Researcher: The target is Cx9C motif-containing protein 4, mitochondrial, from leotiomyceta.
Target sequence: MAQSSPKNDVDAKPPCHPRACAIQDCLTRNNYNEAKCQDAVKALYECCNAFYERYGDDASTPSCPKPSLLRLKMKQQSEGK
Starting antibody Fv: VH: EVQLQESGAELMKPGASVKISCKATGYTFVLYDIEWIKQRPGHSLEWIGEIDFLLREPYYNEKVKGKVTFTADASSNTAYMQLSSLTSEDSAVYYCARGWNLIDYWGQGTTLTVSS VL: DIELTQSPATLSVTPGDSVSLSCRASQSVGKRLHWYQQKSHESPRLLIKYASELESGIPSRFSGSGSGTDFTLSINSVETEDFGVYFCQQDYDIATTFGGGTKLDIK

Structure prediction before any mutation:
């Protein structure tokens, strides 16, 4: 049984899907208090960044924002620390 | 079924402000963004910008800087676009659309008419 | 901004004809080029995503091809429901842009 990690989730079907599911699970557990789920959001962005590094910016998965939007959101998140 | 329901048509005077709403239903993944697109009669589509429900940080086309303000209310799954200092150039149909990896679903459009 | 030039501006055809619509980008957008159909008094509808992937629920007579700067939307055996305006859209940049449209008319 392989341990879940952002890099292993790039190989999921669809890619990064477990990280998207983790955000929804976190929101459900925390009454949709998104502040408590920022680590889960960061994990999705890390998976998506790894996905685009591996397959290039022309690749797509429904779990990830387009590359330019991913970069914007990662910048926005780091500035709101 | 994914649906984006926009607020009704608006008739406004120059110099006024208007707020258009976009209510999203039929999906539960809150990371999707709402994109706003303008279409003047006989013209192509112009992207205005986007906002998400999670971070609520808007991003605007530089061409509309100072003209528009985006807000979002996650509790009601509703996004808003406010247009200020209206002129006849603002007369158009305004669409909201769902975005993330691409724009896939569109609202029905809100017609804004600005006349003196 | 990345400029998209669509040609022809208008294409008049008879139902049953096969057609190709062109979209050219001012710089490479890779495969980040999508096609939408807009009928009179309706919002746009996504047809083709990522240059060549057919959106769910869209008839198989629609197809797309291309990458980089030159893209084509093809309609095999046009049906009366297909008349309307077709837009290409690039989302390679955060600031997405649309082409000027190709109107598909009867005759």
Residues are numbered straight along each chain, H: for heavy and L: for light. Structures and binding outcomes alike are calculated here, not measured. Trial 1 pairs H:D52→L in CDR-H2 with L:R32→S in CDR-L1. What happens?

Modeller: Predicted affinity decreases sharply. In the parent sequence, H:D52 forms a salt bridge with target K73, and L:R32 packs against target K66 and P67. L52 only grazes target L69, L72, K73 and Q76, while S32 has no steady contact. Leucine probably fails because it has no charge to offer K73, though the two edits can't be separated. Both are dropped.

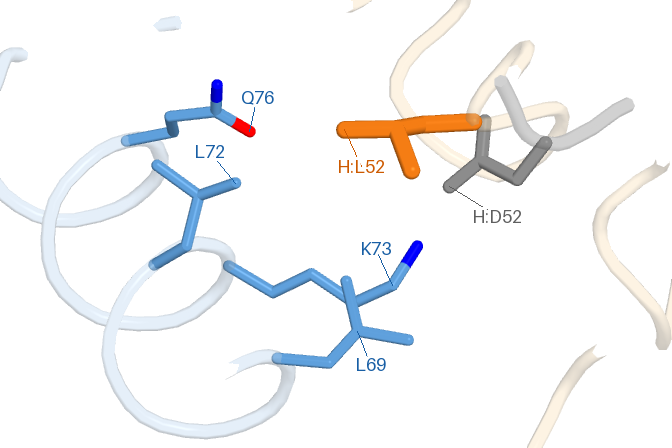
H:D52→L beside target L69, L72, K73 and Q76, with the old side chain gray, the new one orange and the target blue. These views use one predicted model apiece and draw its polar contacts as dashes; the discussion ignores those that don't recur across predictions.

Researcher: Trial 2 combines H:G99→Q in CDR-H3 with L:I94→V in CDR-L3. How does that compare?

Modeller: Predicted affinity increases. H:G99 has no steady target contact, whereas Q99 lightly touches target K66 and L69. V94 keeps the backbone H-bond to target S68 and the packing on S68 and L72, but gives up L69. Glutamine's longer, polar side chain may help, though the trial doesn't isolate it. Both edits carry forward into a new parent sequence.

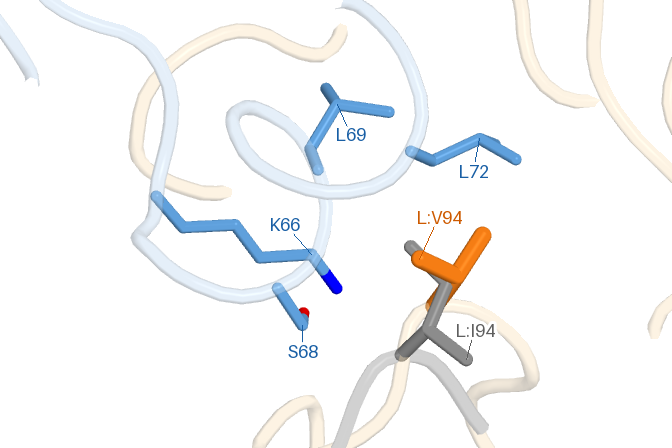
L:I94→V beside target K66, S68, L69 and L72.

Researcher: Trial 3 takes H:V30→P in CDR-H1 and H:E57→L in CDR-H2. What do the predictions say?

Modeller: Predicted affinity stays about level. H:V30 packs on target L27 and Y32, and P30 keeps only L27. H:E57 packs on target Q76, and L57 covers both Q76 and K81. Elsewhere, H:L54 loses its backbone H-bond to target Q38. Small gains and losses may simply cancel. The parent sequence stays.

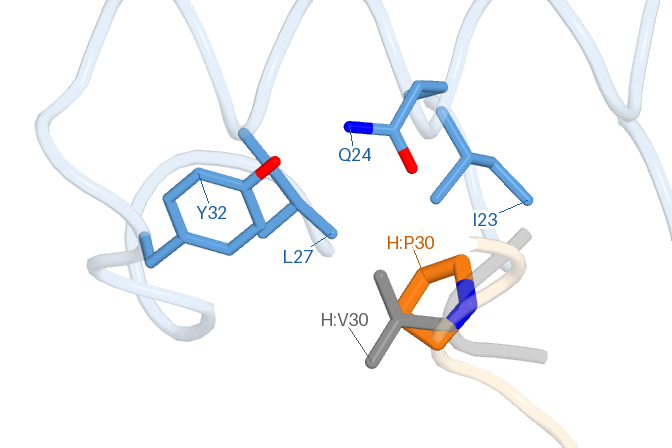
H:V30→P beside target I23, Q24, L27 and Y32.

Researcher: Trial 4 stays within CDR-L3, with L:D91→S and L:Y92→L. Does predicted affinity move?

Modeller: Hardly at all. L:D91 makes a backbone H-bond to target K66 and packs on it; S91 keeps the bond but not the packing. L92 retains the backbone H-bond that Y92 makes to target S68. Because the backbone makes these bonds, changing the side chains probably costs little. Neither edit is kept.

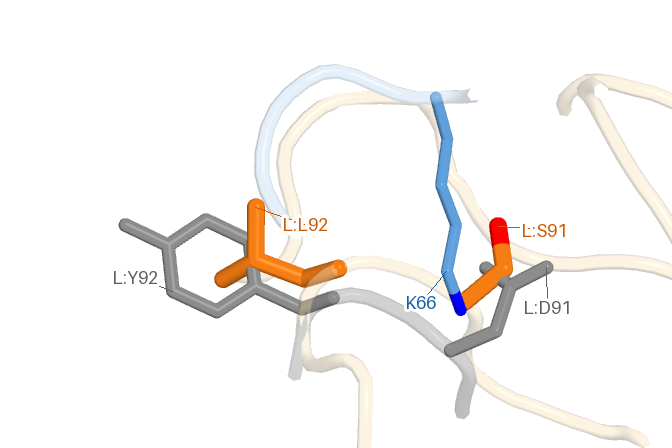
L:D91→S and L:Y92→L beside target K66.

Researcher: Trial 5 returns to that loop with L:D91→H and L:D93→N. What is the effect?

Modeller: There is no real change in predicted affinity. H91 still packs on target K66 and has an H-bond to it, in place of D91's backbone one. N93 keeps D93's backbone H-bond to the same lysine. Removing two negative charges near K66 looks tolerable, perhaps because these contacts survive. The parent sequence is unchanged.

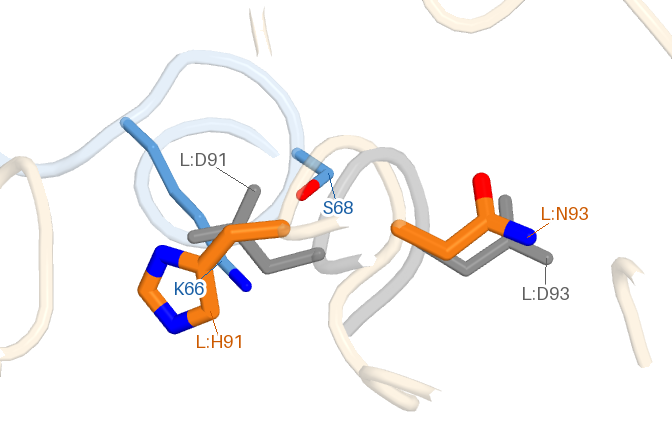
L:D91→H and L:D93→N beside target K66 and S68.

Researcher: Trial 6 makes H:T28→F in CDR-H1 and H:Q99→N in CDR-H3. Where does it land?

Modeller: It lands level with the parent sequence in predicted affinity. H:T28 only brushes target Q24, while F28 packs on Q24 and Y32. N99 touches target K66 and L69 as lightly as Q99 does. The contacts don't explain why the added aromatic packing brings no gain. Both edits are set aside.

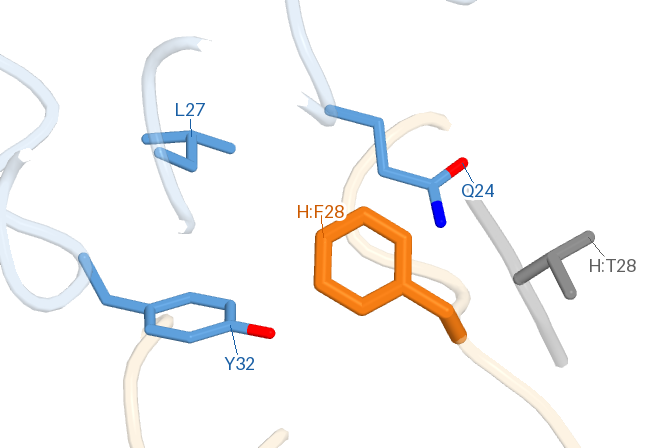
H:T28→F beside target Q24, L27 and Y32.

Researcher: Trial 7 joins H:Y59→K in CDR-H2 to L:D93→E in CDR-L3. And the outcome?

Modeller: Predicted affinity holds steady. K59 still packs on target L72, as Y59 does, and E93 preserves the backbone H-bond to target K66. Lysine's long side chain may cover L72 well enough without a ring. The parent sequence remains as it was.

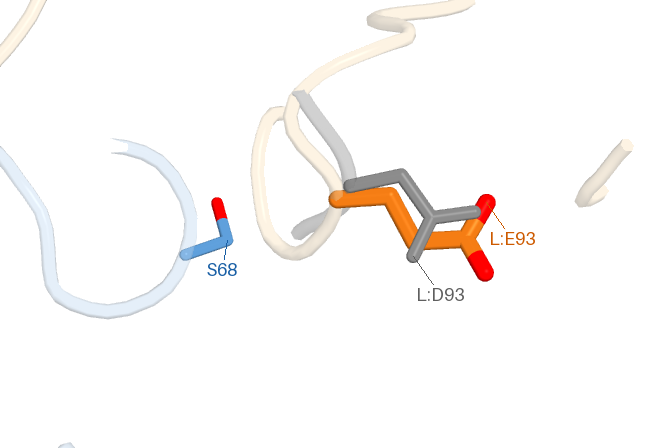
L:D93→E beside target S68.

Researcher: Trial 8 brings H:F53→K in CDR-H2 and H:N101→A in CDR-H3. How does the design fare?

Modeller: Predicted affinity increases. Yet K53 only grazes target E34, just as F53 does, and A101 brushes much the same stretch as N101, from target T61 to K66. Elsewhere, H:T28 gains an H-bond to target Q24 and H:L31 packs on L27, while H:W100 loses its H-bond to the backbone of P62. These contacts don't clearly explain the gain or divide it between the edits. Both carry forward.

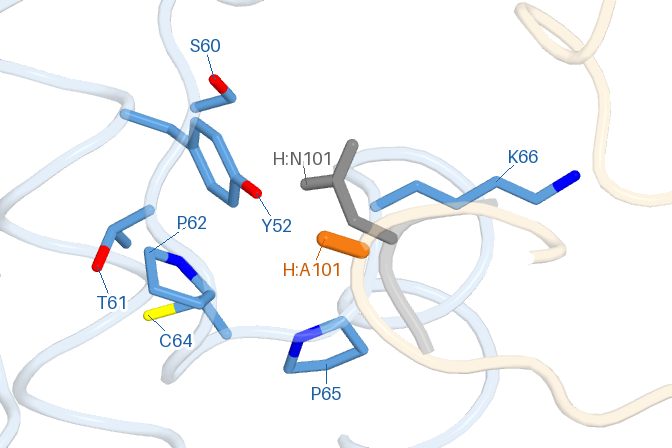
H:N101→A beside target Y52, S60, T61, P62, C64, P65 and K66.

Researcher: Trial 9 tests H:D52→R in CDR-H2 with L:Y50→W in CDR-L2. What follows?

Modeller: A large decrease in predicted affinity follows. R52 replaces the salt bridge to target K73 with a like charge close by. W50 packs on target S60, as Y50 does. H:R56 also loses its salt bridge with target E34. Repulsion between R52 and K73 is the likeliest reason, though the edits come as a pair. Neither is kept.

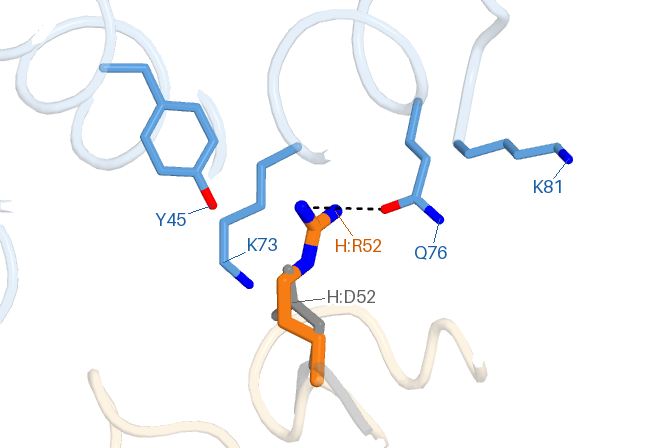
H:D52→R beside target Y45, K73, Q76 and K81.

Researcher: Trial 10 changes two CDR-H2 residues, H:E50→D and H:L54→F. Is there a shift?

Modeller: No, predicted affinity is about the same. H:E50 grazes target L69 and L72, and D50 only L69. H:L54 makes a backbone H-bond to target Q38 and packs on V41; F54 loses that bond but packs on E34, C37 and V41. The larger aromatic surface may offset the lost bond. The parent sequence stands.

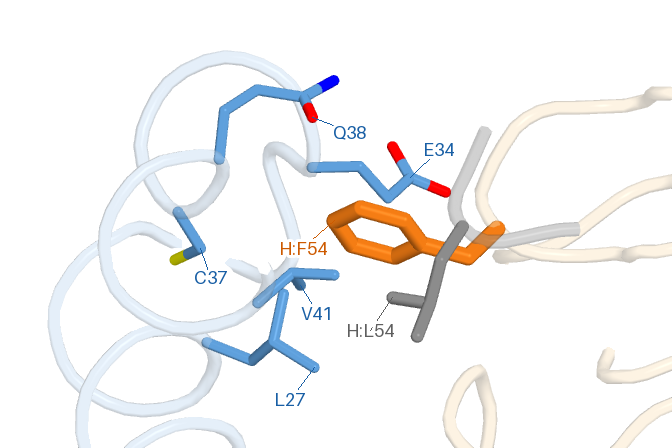
H:L54→F beside target L27, E34, C37, Q38 and V41.

Researcher: Trial 11 sets H:Y59→L in CDR-H2 alongside L:D91→H in CDR-L3. What is the prediction?

Modeller: Predicted affinity decreases. L59 still packs on target L72, and H91 again trades the backbone H-bond to target K66 for another H-bond while keeping its packing. Since D91→H is also part of the level trial 5, suspicion falls on leucine, which is smaller than tyrosine and shorter than lysine. That remains an inference. Both edits are dropped.

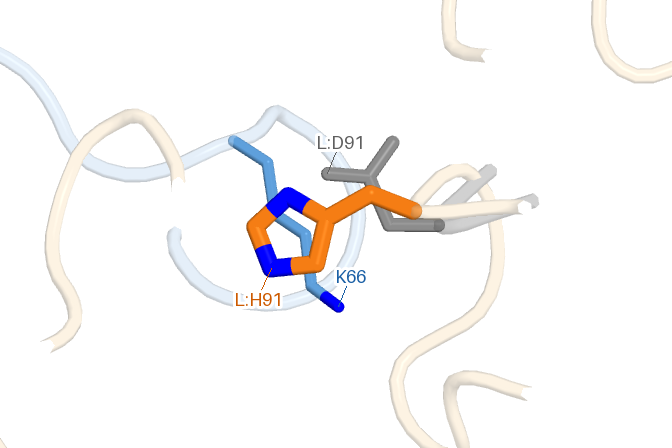
L:D91→H beside target K66.

Researcher: Trial 12 has H:A101→P in CDR-H3 and L:Y50→N in CDR-L2. How does it come out?

Modeller: Predicted affinity drops by a wide margin. P101 brushes the same target residues as A101, but N50 only grazes target S60, where Y50 packs. H:T28 and H:L31 also lose contacts with target Q24, Y32 and L27. Asparagine's smaller side chain, without a ring, may account for part of the loss; the contacts leave proline's share open. The parent sequence is retained.

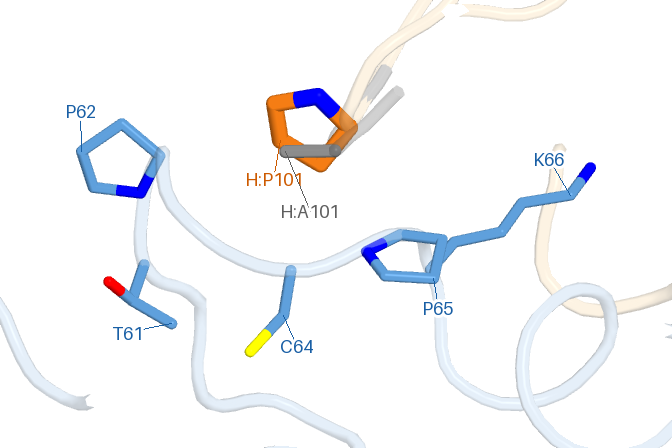
H:A101→P beside target T61, P62, C64, P65 and K66.

Researcher: Trial 13 edits neighbours in CDR-H2, H:K53→A and H:L54→Y. What changes?

Modeller: Predicted affinity increases. K53 merely grazes target E34, and A53 has no steady contact. At 54, leucine's backbone H-bond to target Q38 gives way to a tyrosine side chain that H-bonds to the backbone of E34 and packs on E34 and V41. Tyrosine offers both an aromatic ring and a polar group, a plausible source of the gain, though A53 arrives with it. Both edits carry forward.

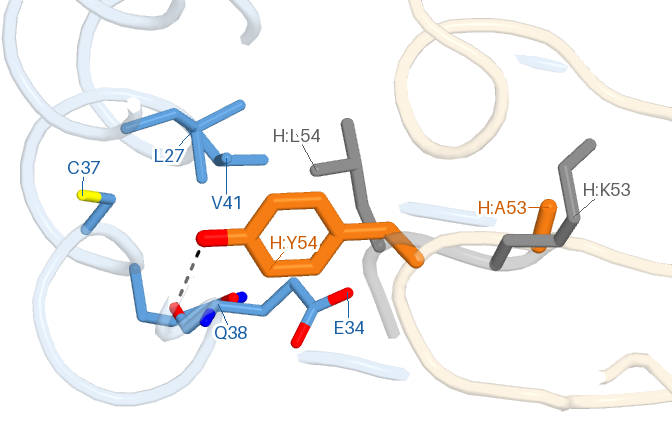
H:K53→A and H:L54→Y beside target L27, E34, C37, Q38 and V41.

Researcher: Trial 14 moves along CDR-H2 to H:R56→Y and H:E57→W. Which way does it go?

Modeller: Predicted affinity decreases. H:R56 has a salt bridge with target E34, which Y56 barely touches. H:E57 has one with target K81; W57 packs on K81 and Q76 but is uncharged. Losing both charge pairs together is a plausible cause. The parent sequence stays in place.

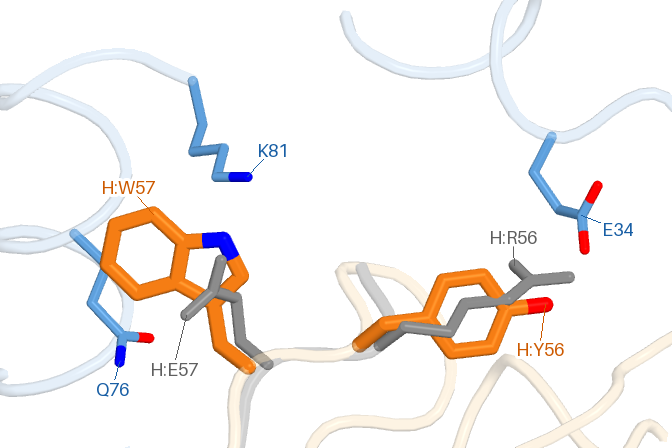
H:R56→Y and H:E57→W beside target E34, Q76 and K81.

Researcher: Trial 15 uses H:R56→G in CDR-H2 and L:D93→L in CDR-L3. What does that do?

Modeller: Very little: predicted affinity is about unchanged. G56 has no steady target contact, so the salt bridge with target E34 is gone. L93 keeps the backbone H-bond to target K66. The R56 salt bridge may therefore contribute little by itself, though the contacts don't show why. Neither edit is adopted.

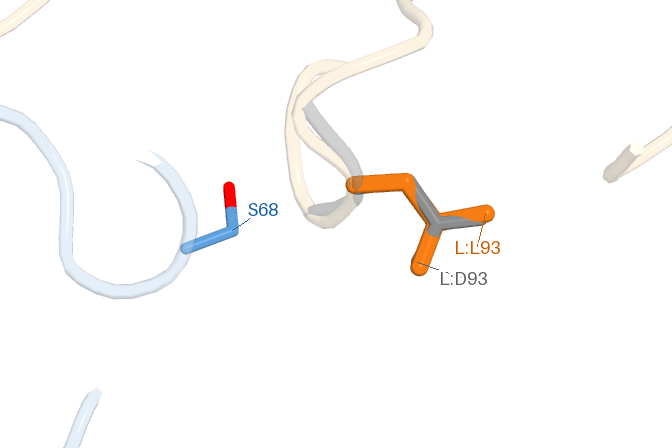
L:D93→L beside target S68.

Researcher: Trial 16 works on the light chain, with L:G30→D in CDR-L1 and L:D93→N in CDR-L3. Any effect?

Modeller: None to speak of in predicted affinity. L:G30 grazes target D58; D30 packs on it but places two negative charges close together. Added contact and repulsion may balance out. N93 again keeps the backbone H-bond to target K66. The parent sequence remains.

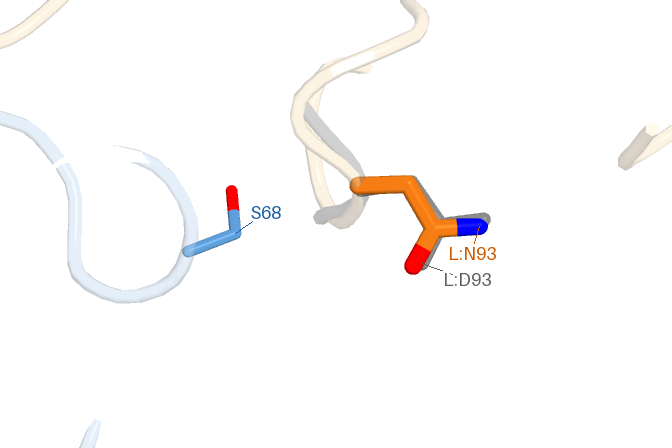
L:D93→N beside target S68.

Researcher: Trial 17 puts H:D52→W with H:Y59→L, both in CDR-H2. What results?

Modeller: Predicted affinity decreases sharply. W52 packs on target Y45 and K73 but has no salt bridge, and L59 barely touches target L72, where Y59 packs. H:W100 also loses its packing on Y45. An uncharged tryptophan probably can't replace aspartate's pairing with K73, although L59 may add to the loss. Both edits are rejected.

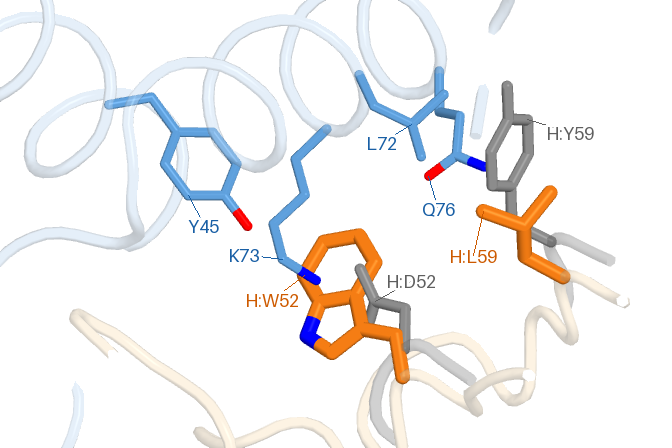
H:D52→W and H:Y59→L beside target Y45, L72, K73 and Q76.

Researcher: Trial 18 makes H:Y54→I in CDR-H2 and L:D93→S in CDR-L3. How does it compare?

Modeller: Predicted affinity decreases. I54 still packs on target V41 but loses the H-bond to the backbone of E34 and the packing on E34. S93 keeps the backbone H-bond to target K66. Isoleucine has no polar side-chain group to replace tyrosine's, which probably matters here. The parent sequence is kept.

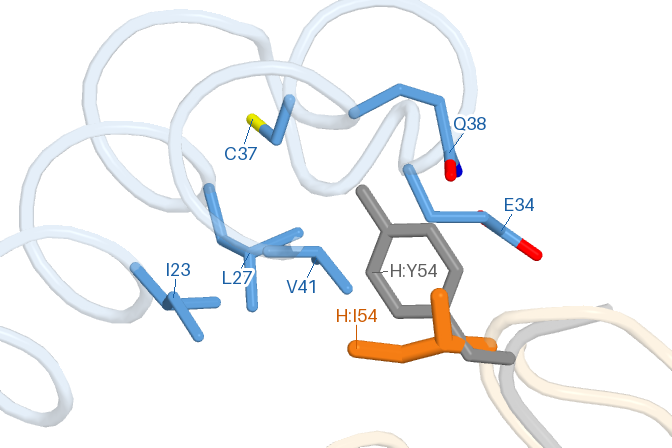
H:Y54→I beside target I23, L27, E34, C37, Q38 and V41.

Researcher: Which sequence is the overall best?

Modeller: It is the one from trial 13, carrying H:F53→A, H:L54→Y, H:G99→Q, H:N101→A and L:I94→V. Its predicted affinity is far above the start's, and its modelled interface is a confident one.
Final design: VH: EVQLQESGAELMKPGASVKISCKATGYTFVLYDIEWIKQRPGHSLEWIGEIDAYLREPYYNEKVKGKVTFTADASSNTAYMQLSSLTSEDSAVYYCARQWALIDYWGQGTTLTVSS VL: DIELTQSPATLSVTPGDSVSLSCRASQSVGKRLHWYQQKSHESPRLLIKYASELESGIPSRFSGSGSGTDFTLSINSVETEDFGVYFCQQDYDVATTFGGGTKLDIK

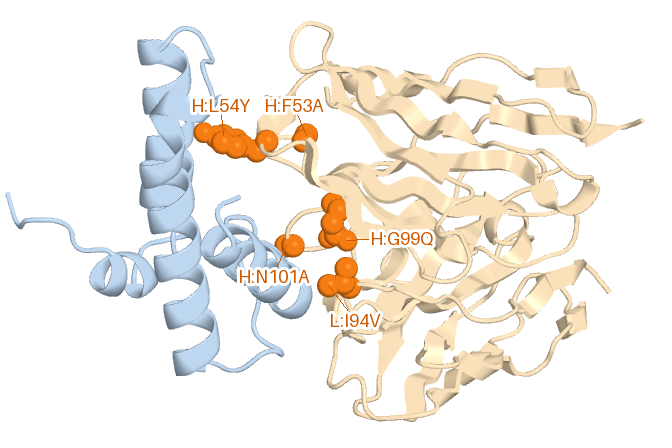
The whole final complex, with the target pale blue, the binder pale orange and the side chains that differ from the start shown as orange spheres.

Researcher: What, then, does this target want from a binder?

Modeller: Above all, the predictions favor a negative charge facing target K73. H:D52 supplies it, and leucine, arginine and tryptophan there all come with large predicted losses, though always beside a second edit. Beside target E34 and V41, position H:54 favors a side chain that is both aromatic and polar: tyrosine arrives with a gain, phenylalanine is level with leucine, and isoleucine comes with a loss after tyrosine is in place.

At H:59, the predictions favor a long side chain over target L72. Tyrosine and lysine serve, while leucine appears only in losing pairs. H:101 seems to suit small alanine, and proline is best avoided, with the doubt that L:Y50→N accompanies it. Keeping L:Y50 against target S60 is the cautious choice. Glutamine at H:99 and valine at L:94 arrive together, so their credit is shared.

Some positions are forgiving. L:93 accepts asparagine, glutamate and leucine in level trials, always keeping its backbone H-bond to target K66, so the loop's backbone seems to matter more than that side chain. H:R56 can become glycine without a clear predicted cost, but replacing it together with H:E57, which pairs with target K81, is unfavorable. H:W100 is never edited; it reaches target Y45, S63, C64, P65, K66 and K73 in the final model, so leaving it alone is prudent rather than proven.